# An antibody Fv against a CheW-like protein

Our starting design was an antibody Fv that sat against a CheW-like domain-containing protein from Bacteroidota, with both its heavy chain (HC) and light chain (LC) engaged.

Target: MEKTKKPPMVSFSHFLEKFPVVELPITLAEEAHHAFSLKNDPLPALMIEQFILPLEVREVDDYTEFIPCMRIPDTQEFHAIIYWRAGLLNYQYTLACFTKKGELIDKRVIAGTFSDGQALTASVATIDEDWIISVVSGEAGAGQKLYDPSSSTAYQLELLPEGRIVNVSIE

Starting design: VH: EVKLVESGPELKKPGETVKISCKASGFTSDSYLINWVKQAPGKGLKWMGWIYVRYGIQTYADDFKGRFAFSLETSASTAYLQINNLKNEDTATYFCARGKGGGPAFYYWGQGTTLTVSS VL: DIVMTQAPATLSVTPGDRVSLSCRASQSIISELYWYQQKSHESPRLLLKYASTLLSGIPSRFSGSGSGSDFTLTINSVEPEDVGMYYCQNIYDSPPTFGGGTKLEIK

Structure prediction before any mutation:
Amino acid sequence: MEKTKKPPMVSFSHFLEKFPVVELPITLAEEAHHAFSLKNDPLPALMIEQFILPLEVREVDDYTEFIPCMRIPDTQEFHAIIYWRAGLLNYQYTLACFTKKGELIDKRVIAGTFSDGQALTASVATIDEDWIISVVSGEAGAGQKLYDPSSSTAYQLELLPEGRIVNVSIE
Amino acid sequence: EVKLVESGPELKKPGETVKISCKASGFTSDSYLINWVKQAPGKGLKWMGWIYVRYGIQTYADDFKGRFAFSLETSASTAYLQINNLKNEDTATYFCARGKGGGPAFYYWGQGTTLTVSS
Amino acid sequence: DIVMTQAPATLSVTPGDRVSLSCRASQSIISELYWYQQKSHESPRLLLKYASTLLSGIPSRFSGSGSGSDFTLTINSVEPEDVGMYYCQNIYDSPPTFGGGTKLEIK
């Protein structure tokens, strides 16, 4: 919700230009952020304040980094962006869908790390040409691989034509 | 491979109803749009709207709200365009088209159905 | 609705000519523009996406340029089989409007 004070003049279309359209399918794992960081122009602080921080559930500290990654190609009724958020101990890719006027429709963390204090879970997302998002998660211990396929879980999300993100039944 | 095959030519009189079919084959999922595009004789392309195959969600361009209805027969992988109370200006070729994903880019086109409406 | 304006309406050319087709959007669409070719009695065929990205199987003599509101389709050396209609399409906003088309013909 925008405050009543006059905001800085940052247009939604200039924000979108920070997120290149990329070909699908694409896999979003930790190492992919290096390519996005090298290729894409960084988000100015005002864009982060105006368009990113309202999406974040928890407080953002000085160590939190935001990298613009991509836009979903071929959208008609909405705009969909993906950004990288990294703190000291975790990272996330967030898919966020906006109306053409820049109002949030839906958002979902689709890949990243999660810790419950004892175990680290890592998730990798693949977005295919039909806008099916396949998320594979696995547990990793200290000093081990990021995830173990033998203990992994999987689920799918679907990006709908109107910009909502829904769960797909597990096969 | 994805293929869209439309029903054959139609000859109709004003006031009648027509139902044009678009049979889809080569799909591995039902997460896609079928778009309908009108092309009047000697004229350009005009987008009419889409139907999302998986859930039947529909959108119509403003000029096509009312007499035009999209529907599906999912068991036959077939989409339909129905035009009620036909008028002379409905004379056109009607294309179905599909993008990749839920987007409007039309990578796959049907061959077109020619509709002639005359007295 | 975003209005797409194509010019010229008709191009009469000699094989081997370099030609340029103009498409102008009524507002900025960044680079969210597709180009289609439609030959006589055929369905449209997608040539380029995102203003400049050539689809697989499309001859390299086709290219696209522009961003914002002004876009150009260029055919470097026209072939007789290039005769037909060319349409641009806005994919930035709904409705995904088409331009009026440019007819390419051989003298």

All structures and binding outcomes here were computational predictions, and none was measured. Numbering runs sequentially along each chain rather than following an antibody scheme.

The HC faced the target's acidic Glu129, Asp130 and Glu158, along with Leu160 and Pro161. The LC reached from the target's Glu17 across Arg71 to Lys100, and both chains met the target loop bearing Asp74 and Gln76. Each design was built on, and compared with, the best so far, which we will call the baseline.

## The heavy chain and the acidic patch

We began with HC Ser31 to Arg, in CDR-H1, which seemed to help predicted binding. Serine had hydrogen-bonded to target Glu158. Arginine formed a salt bridge with it and lay against both that residue and target Ile132, so length and positive charge plausibly suited the spot. The gain came despite lost salt bridges from HC Arg54 and Arg98 and a lost backbone hydrogen bond from HC Gly101. This became the baseline.

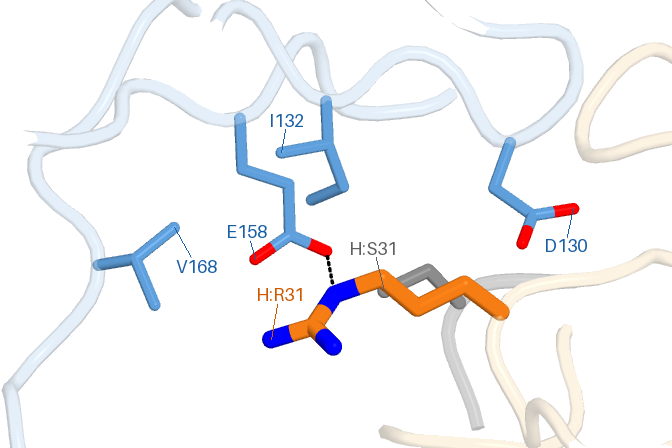
HC Ser31 to Arg, with the old side chain in gray, the new one in orange, and target residues including Ile132 and Glu158 in blue. These views use one predicted model apiece and draw its polar contacts as dashes; the discussion ignores those that don't recur across predictions.

Next came HC Ser29 to His with HC Gly103 to Phe, and the consequence was weakened binding in the model. Histidine kept serine's hydrogen bond to target Asp130 and added packing. In CDR-H3, where glycine had only grazed the target, phenylalanine rested on target Trp131 and Pro161, while HC Trp50 lost touch with that proline. The ring may have crowded its neighbor, but neither mutation was tested alone. We kept the baseline.

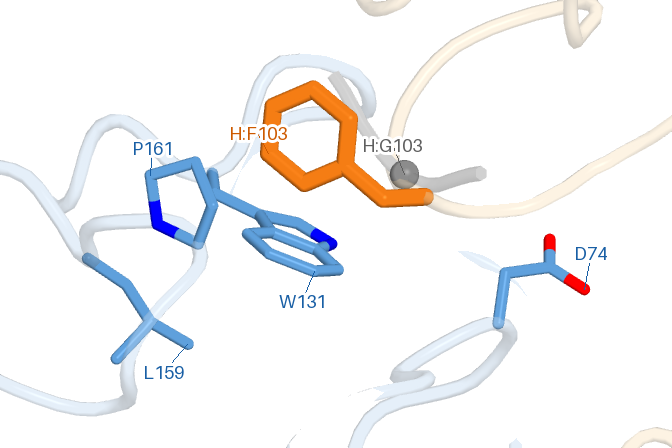
HC Gly103 to Phe, with target Asp74, Trp131 and Pro161.

HC Arg31 to Tyr reduced predicted binding. Tyrosine still packed against target Ile132 and Glu158 but could not form the salt bridge, and the return of the HC Arg98 and Gly101 contacts did not compensate. Since arginine had beaten both serine and tyrosine, charge probably mattered more than bulk here. Arginine stayed.

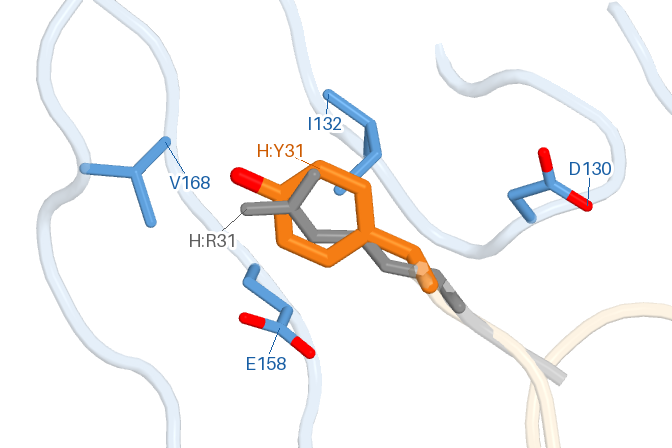
HC Arg31 to Tyr, with target Ile132 and Glu158.

## CDR-L3, CDR-H2 and CDR-L1

When we introduced LC Tyr92 to Leu, in CDR-L3, predicted binding held about steady. Tyrosine had lain against target Leu16 and His79. Leucine gave up Leu16 but still touched His79, and its backbone hydrogen-bonded to target His79 and Lys100. The aromatic ring appeared dispensable, though with no clear gain the baseline stood.

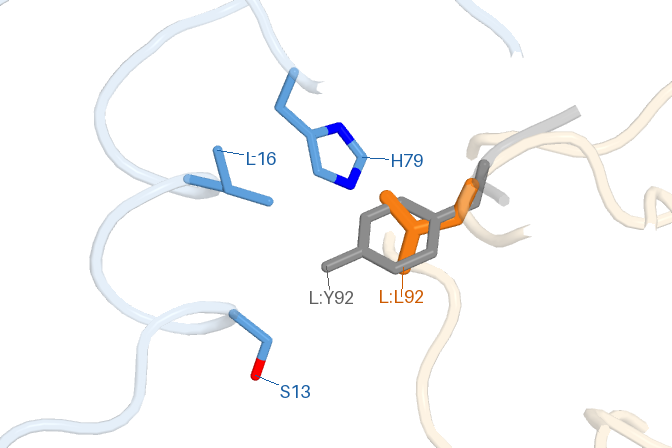
LC Tyr92 to Leu, with target Leu16 and His79.

HC Tyr52 to Val, in CDR-H2, seemed to hurt predicted binding badly. Tyrosine had hydrogen-bonded to target Glu158 while resting on Pro161, and short, nonpolar valine presumably could not span both. The model found no reliable placement for this design, so we had no new contacts to inspect, and we set it aside.

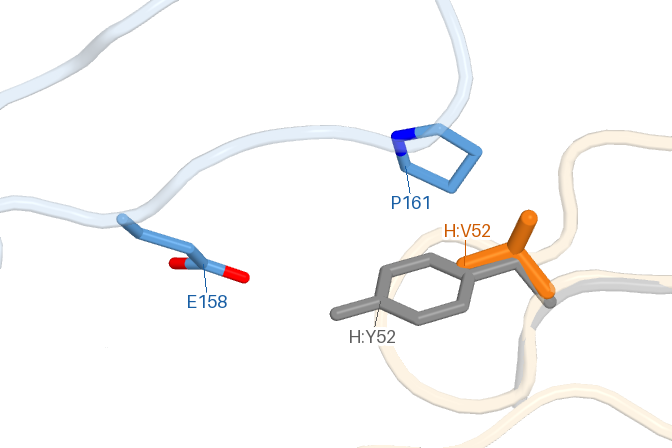
HC Tyr52 to Val, with the variant laid onto the earlier design's pose beside target Glu158 and Pro161.

In CDR-L1, the consequence of LC Ile30 to Gly with LC Glu32 to Tyr was greatly weakened predicted binding. Isoleucine had leaned on the target's helical Leu16 and Glu17, and glutamate had paired with target Arg71. Losing the packing, the charge or both could have been responsible, but the docking was too uncertain to show what replaced them. Neither mutation was kept.

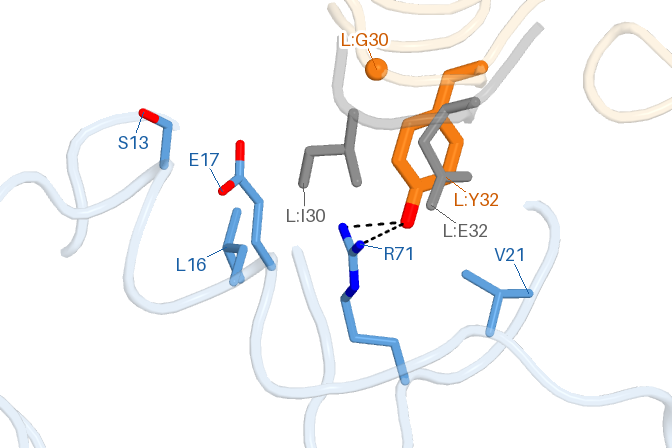
LC Glu32 to Tyr and LC Ile30 to Gly, with target Leu16, Glu17 and Arg71.

Back in CDR-H2, HC Tyr55 to Asn hardly altered computed binding. Tyrosine had hydrogen-bonded to target Glu158 and packed against it and Leu160, whereas asparagine made no lasting contact. Those interactions apparently contributed little, perhaps because HC Arg31 and Tyr52 already engaged Glu158. The baseline was unchanged.

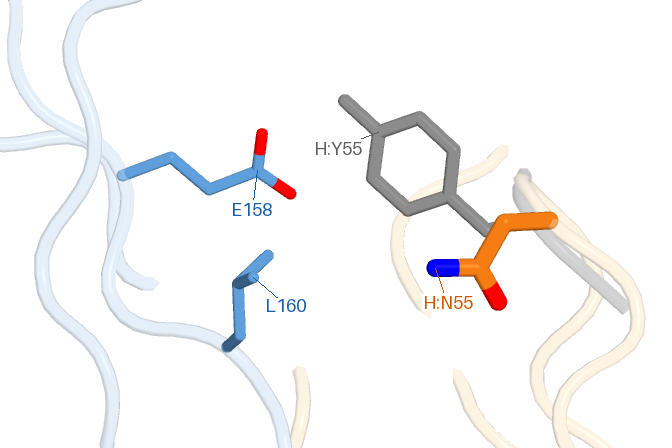
HC Tyr55 to Asn, with target Glu158 and Leu160.

With HC Tyr52 to Lys and LC Tyr92 to Gln, we saw far looser predicted binding. No trustworthy complex emerged. The HC ring that had spanned target Glu158 and Pro161 was gone, as was the LC ring against target Leu16 and His79. The earlier single mutations made position 52 the stronger suspect, though this pair could not prove it. Both tyrosines stayed.

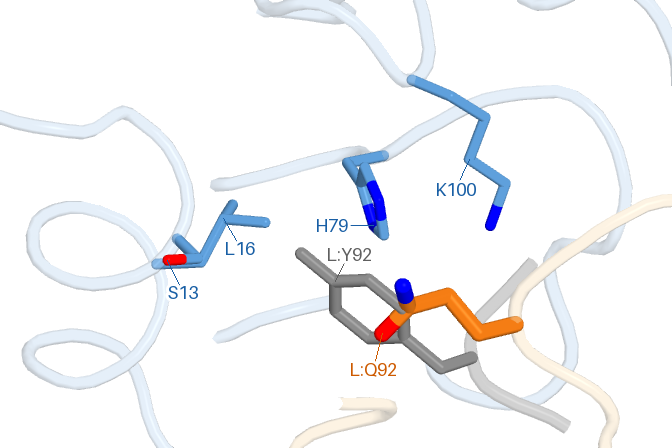
LC Tyr92 to Gln, with target Leu16, His79 and Lys100.

## CDR-H3 and CDR-H2

HC Lys100 to Arg with HC Gly103 to Ser seemed to help binding in the model. Arginine preserved lysine's packing and salt bridge with target Glu129. Serine, replacing a glycine that had scarcely reached the target, hydrogen-bonded to the backbone of target Asp74 and nestled against Trp131. Nearby, HC Gly101 and Tyr107 gained contacts with target Asp130 and Asp74 respectively, while HC Arg31 left target Ile132 and HC Pro104 left Asp74. A small polar side chain may have fitted position 103 better than phenylalanine, but the credit belonged to the pair, and both entered the baseline.

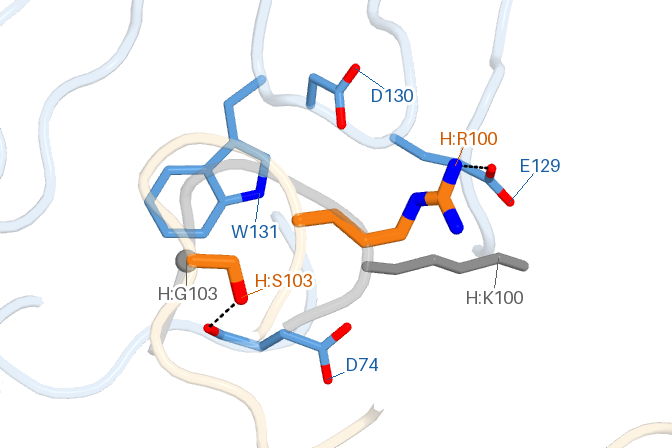
HC Lys100 to Arg and HC Gly103 to Ser, with the old binder laid onto the new pose near target Asp74, Glu129 and Trp131.

The consequence of HC Tyr55 to Arg was sharply weakened predicted binding. Arginine traded tyrosine's hydrogen bond to target Glu158 for a salt bridge and still lay on Leu160, which looked attractive. However, amid other shifts, HC Arg31 stopped packing on Glu158, and HC Ser103 and Ala105 lost packing on target Trp131 and Asp74. Since asparagine had been tolerated, the trouble was probably what arginine introduced, perhaps crowded positive charge beside HC Arg31 and Arg54. We retained tyrosine.

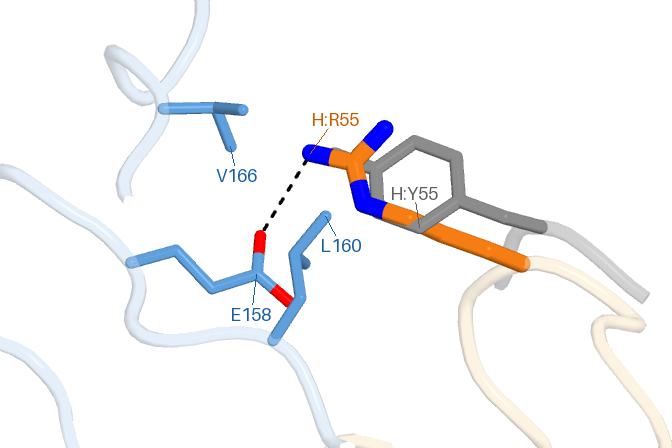
HC Tyr55 to Arg, with target Glu158 and Leu160.

## Around target Arg71, Glu158 and the Asp74 loop

LC Glu32 to Asp boosted predicted binding. The salt bridge to target Arg71 survived on a shorter side chain. Elsewhere, LC Asp93 gained a salt bridge to target Lys100, a backbone hydrogen bond to that lysine passed from LC Tyr92 to Ser94, and HC Trp50 hydrogen-bonded to target Gln76. The shorter acid may have let the Fv settle more snugly. This was our new baseline.

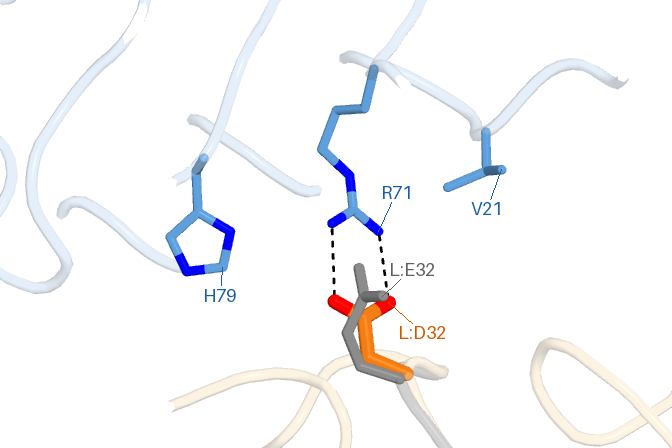
LC Glu32 to Asp, with target Val21, Arg71 and His79.

When we introduced HC Tyr52 to Asn with HC Arg100 to Leu, modelled binding became much looser. The design could not be placed with confidence. It lacked both the ring at target Glu158 and Pro161 and the charge that had paired with target Glu129, so either loss might have mattered. We carried neither forward.

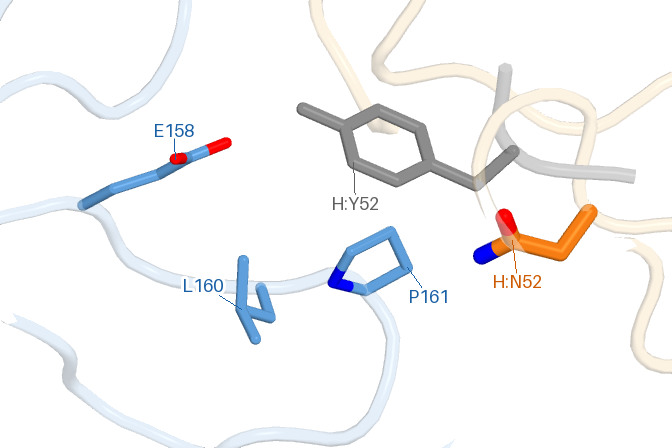
HC Tyr52 to Asn, with target Glu158, Leu160 and Pro161.

LC Pro96 to Trp, in CDR-L3, seemed to hurt predicted binding severely. Both residues packed against target Gln76, and HC Ser103 even gained packing on target Asp74, so the contacts did not explain the drop. Tryptophan's bulk or the loss of proline's rigidity were possibilities. Proline stayed.

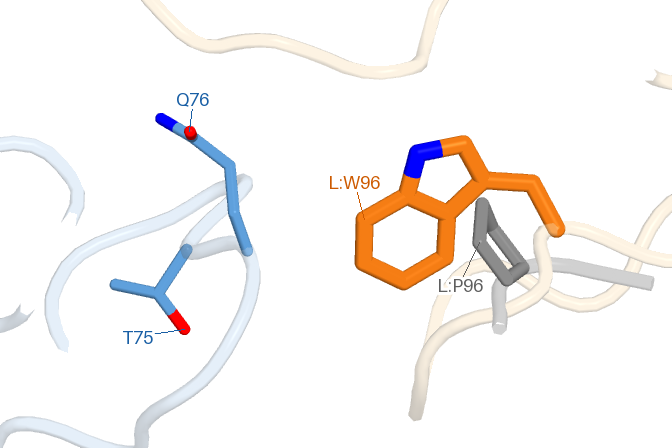
LC Pro96 to Trp, with target Thr75 and Gln76.

The consequence of HC Tyr55 to Leu with LC Tyr34 to Ile was much weaker computed binding. Leucine lost the hydrogen bond to target Glu158 and only brushed Leu160. In CDR-L1, isoleucine lost the hydrogen bond to target Asp74 and found no stable partner. HC Trp47 and Trp50 also let go of target Gln76, and new polar contacts elsewhere did not compensate. The tolerance for asparagine at HC position 55 pointed toward the loss of LC Tyr34, although leucine itself could have been harmful. The baseline held.

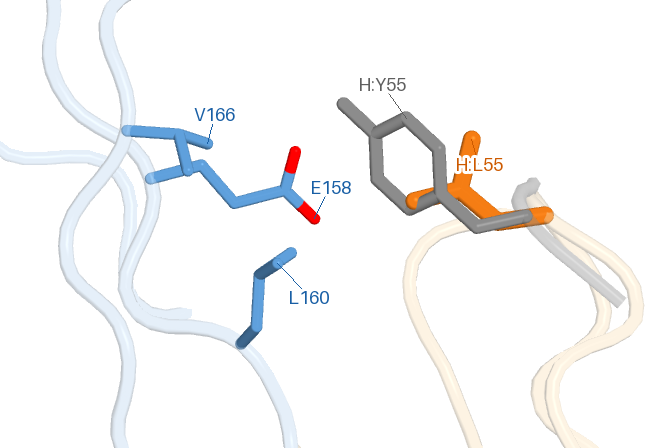
HC Tyr55 to Leu, with target Glu158 and Leu160.

## The interface as a whole

The best design combined HC Ser31 to Arg, HC Lys100 to Arg, HC Gly103 to Ser and LC Glu32 to Asp. Its interface was modelled with confidence, and its predicted binding was far better than the start's.

Final design: VH: EVKLVESGPELKKPGETVKISCKASGFTSDRYLINWVKQAPGKGLKWMGWIYVRYGIQTYADDFKGRFAFSLETSASTAYLQINNLKNEDTATYFCARGRGGSPAFYYWGQGTTLTVSS VL: DIVMTQAPATLSVTPGDRVSLSCRASQSIISDLYWYQQKSHESPRLLLKYASTLLSGIPSRFSGSGSGSDFTLTINSVEPEDVGMYYCQNIYDSPPTFGGGTKLEIK

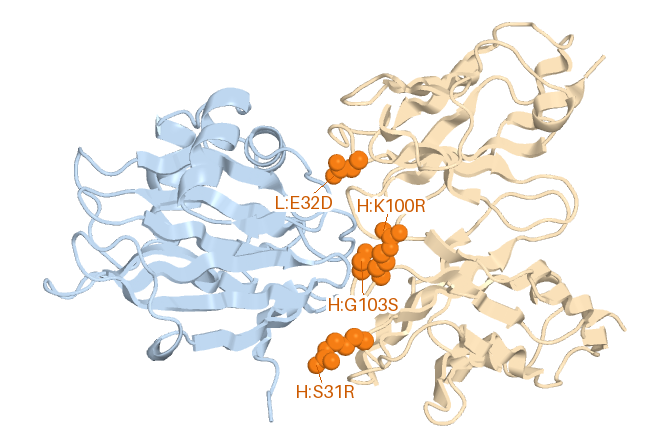
The whole final complex, with the target in pale blue, the binder in pale orange, and side chains that differ from the start as orange spheres.

So what did this target want? The predictions favored well-placed charges: arginine at HC 31 for target Glu158, a basic residue at HC 100 for target Glu129, and a short acid at LC 32 for target Arg71. They favored tyrosine at HC 52, spanning target Glu158 and Pro161, and proline at LC 96 against target Gln76. Evidence from paired mutations more tentatively supported small, polar serine at HC 103 and tyrosine at LC 34, both hydrogen-bonding to target Asp74, and isoleucine at LC 30 against the target helix.

HC 55 tolerated asparagine and LC 92 tolerated leucine. The predictions argued against arginine at HC 55, tryptophan at LC 96, replacing HC Tyr52 and, less certainly, a large ring at HC 103. They favored side chains that fitted alongside their neighbors, and an extra salt bridge alone did not ensure a gain.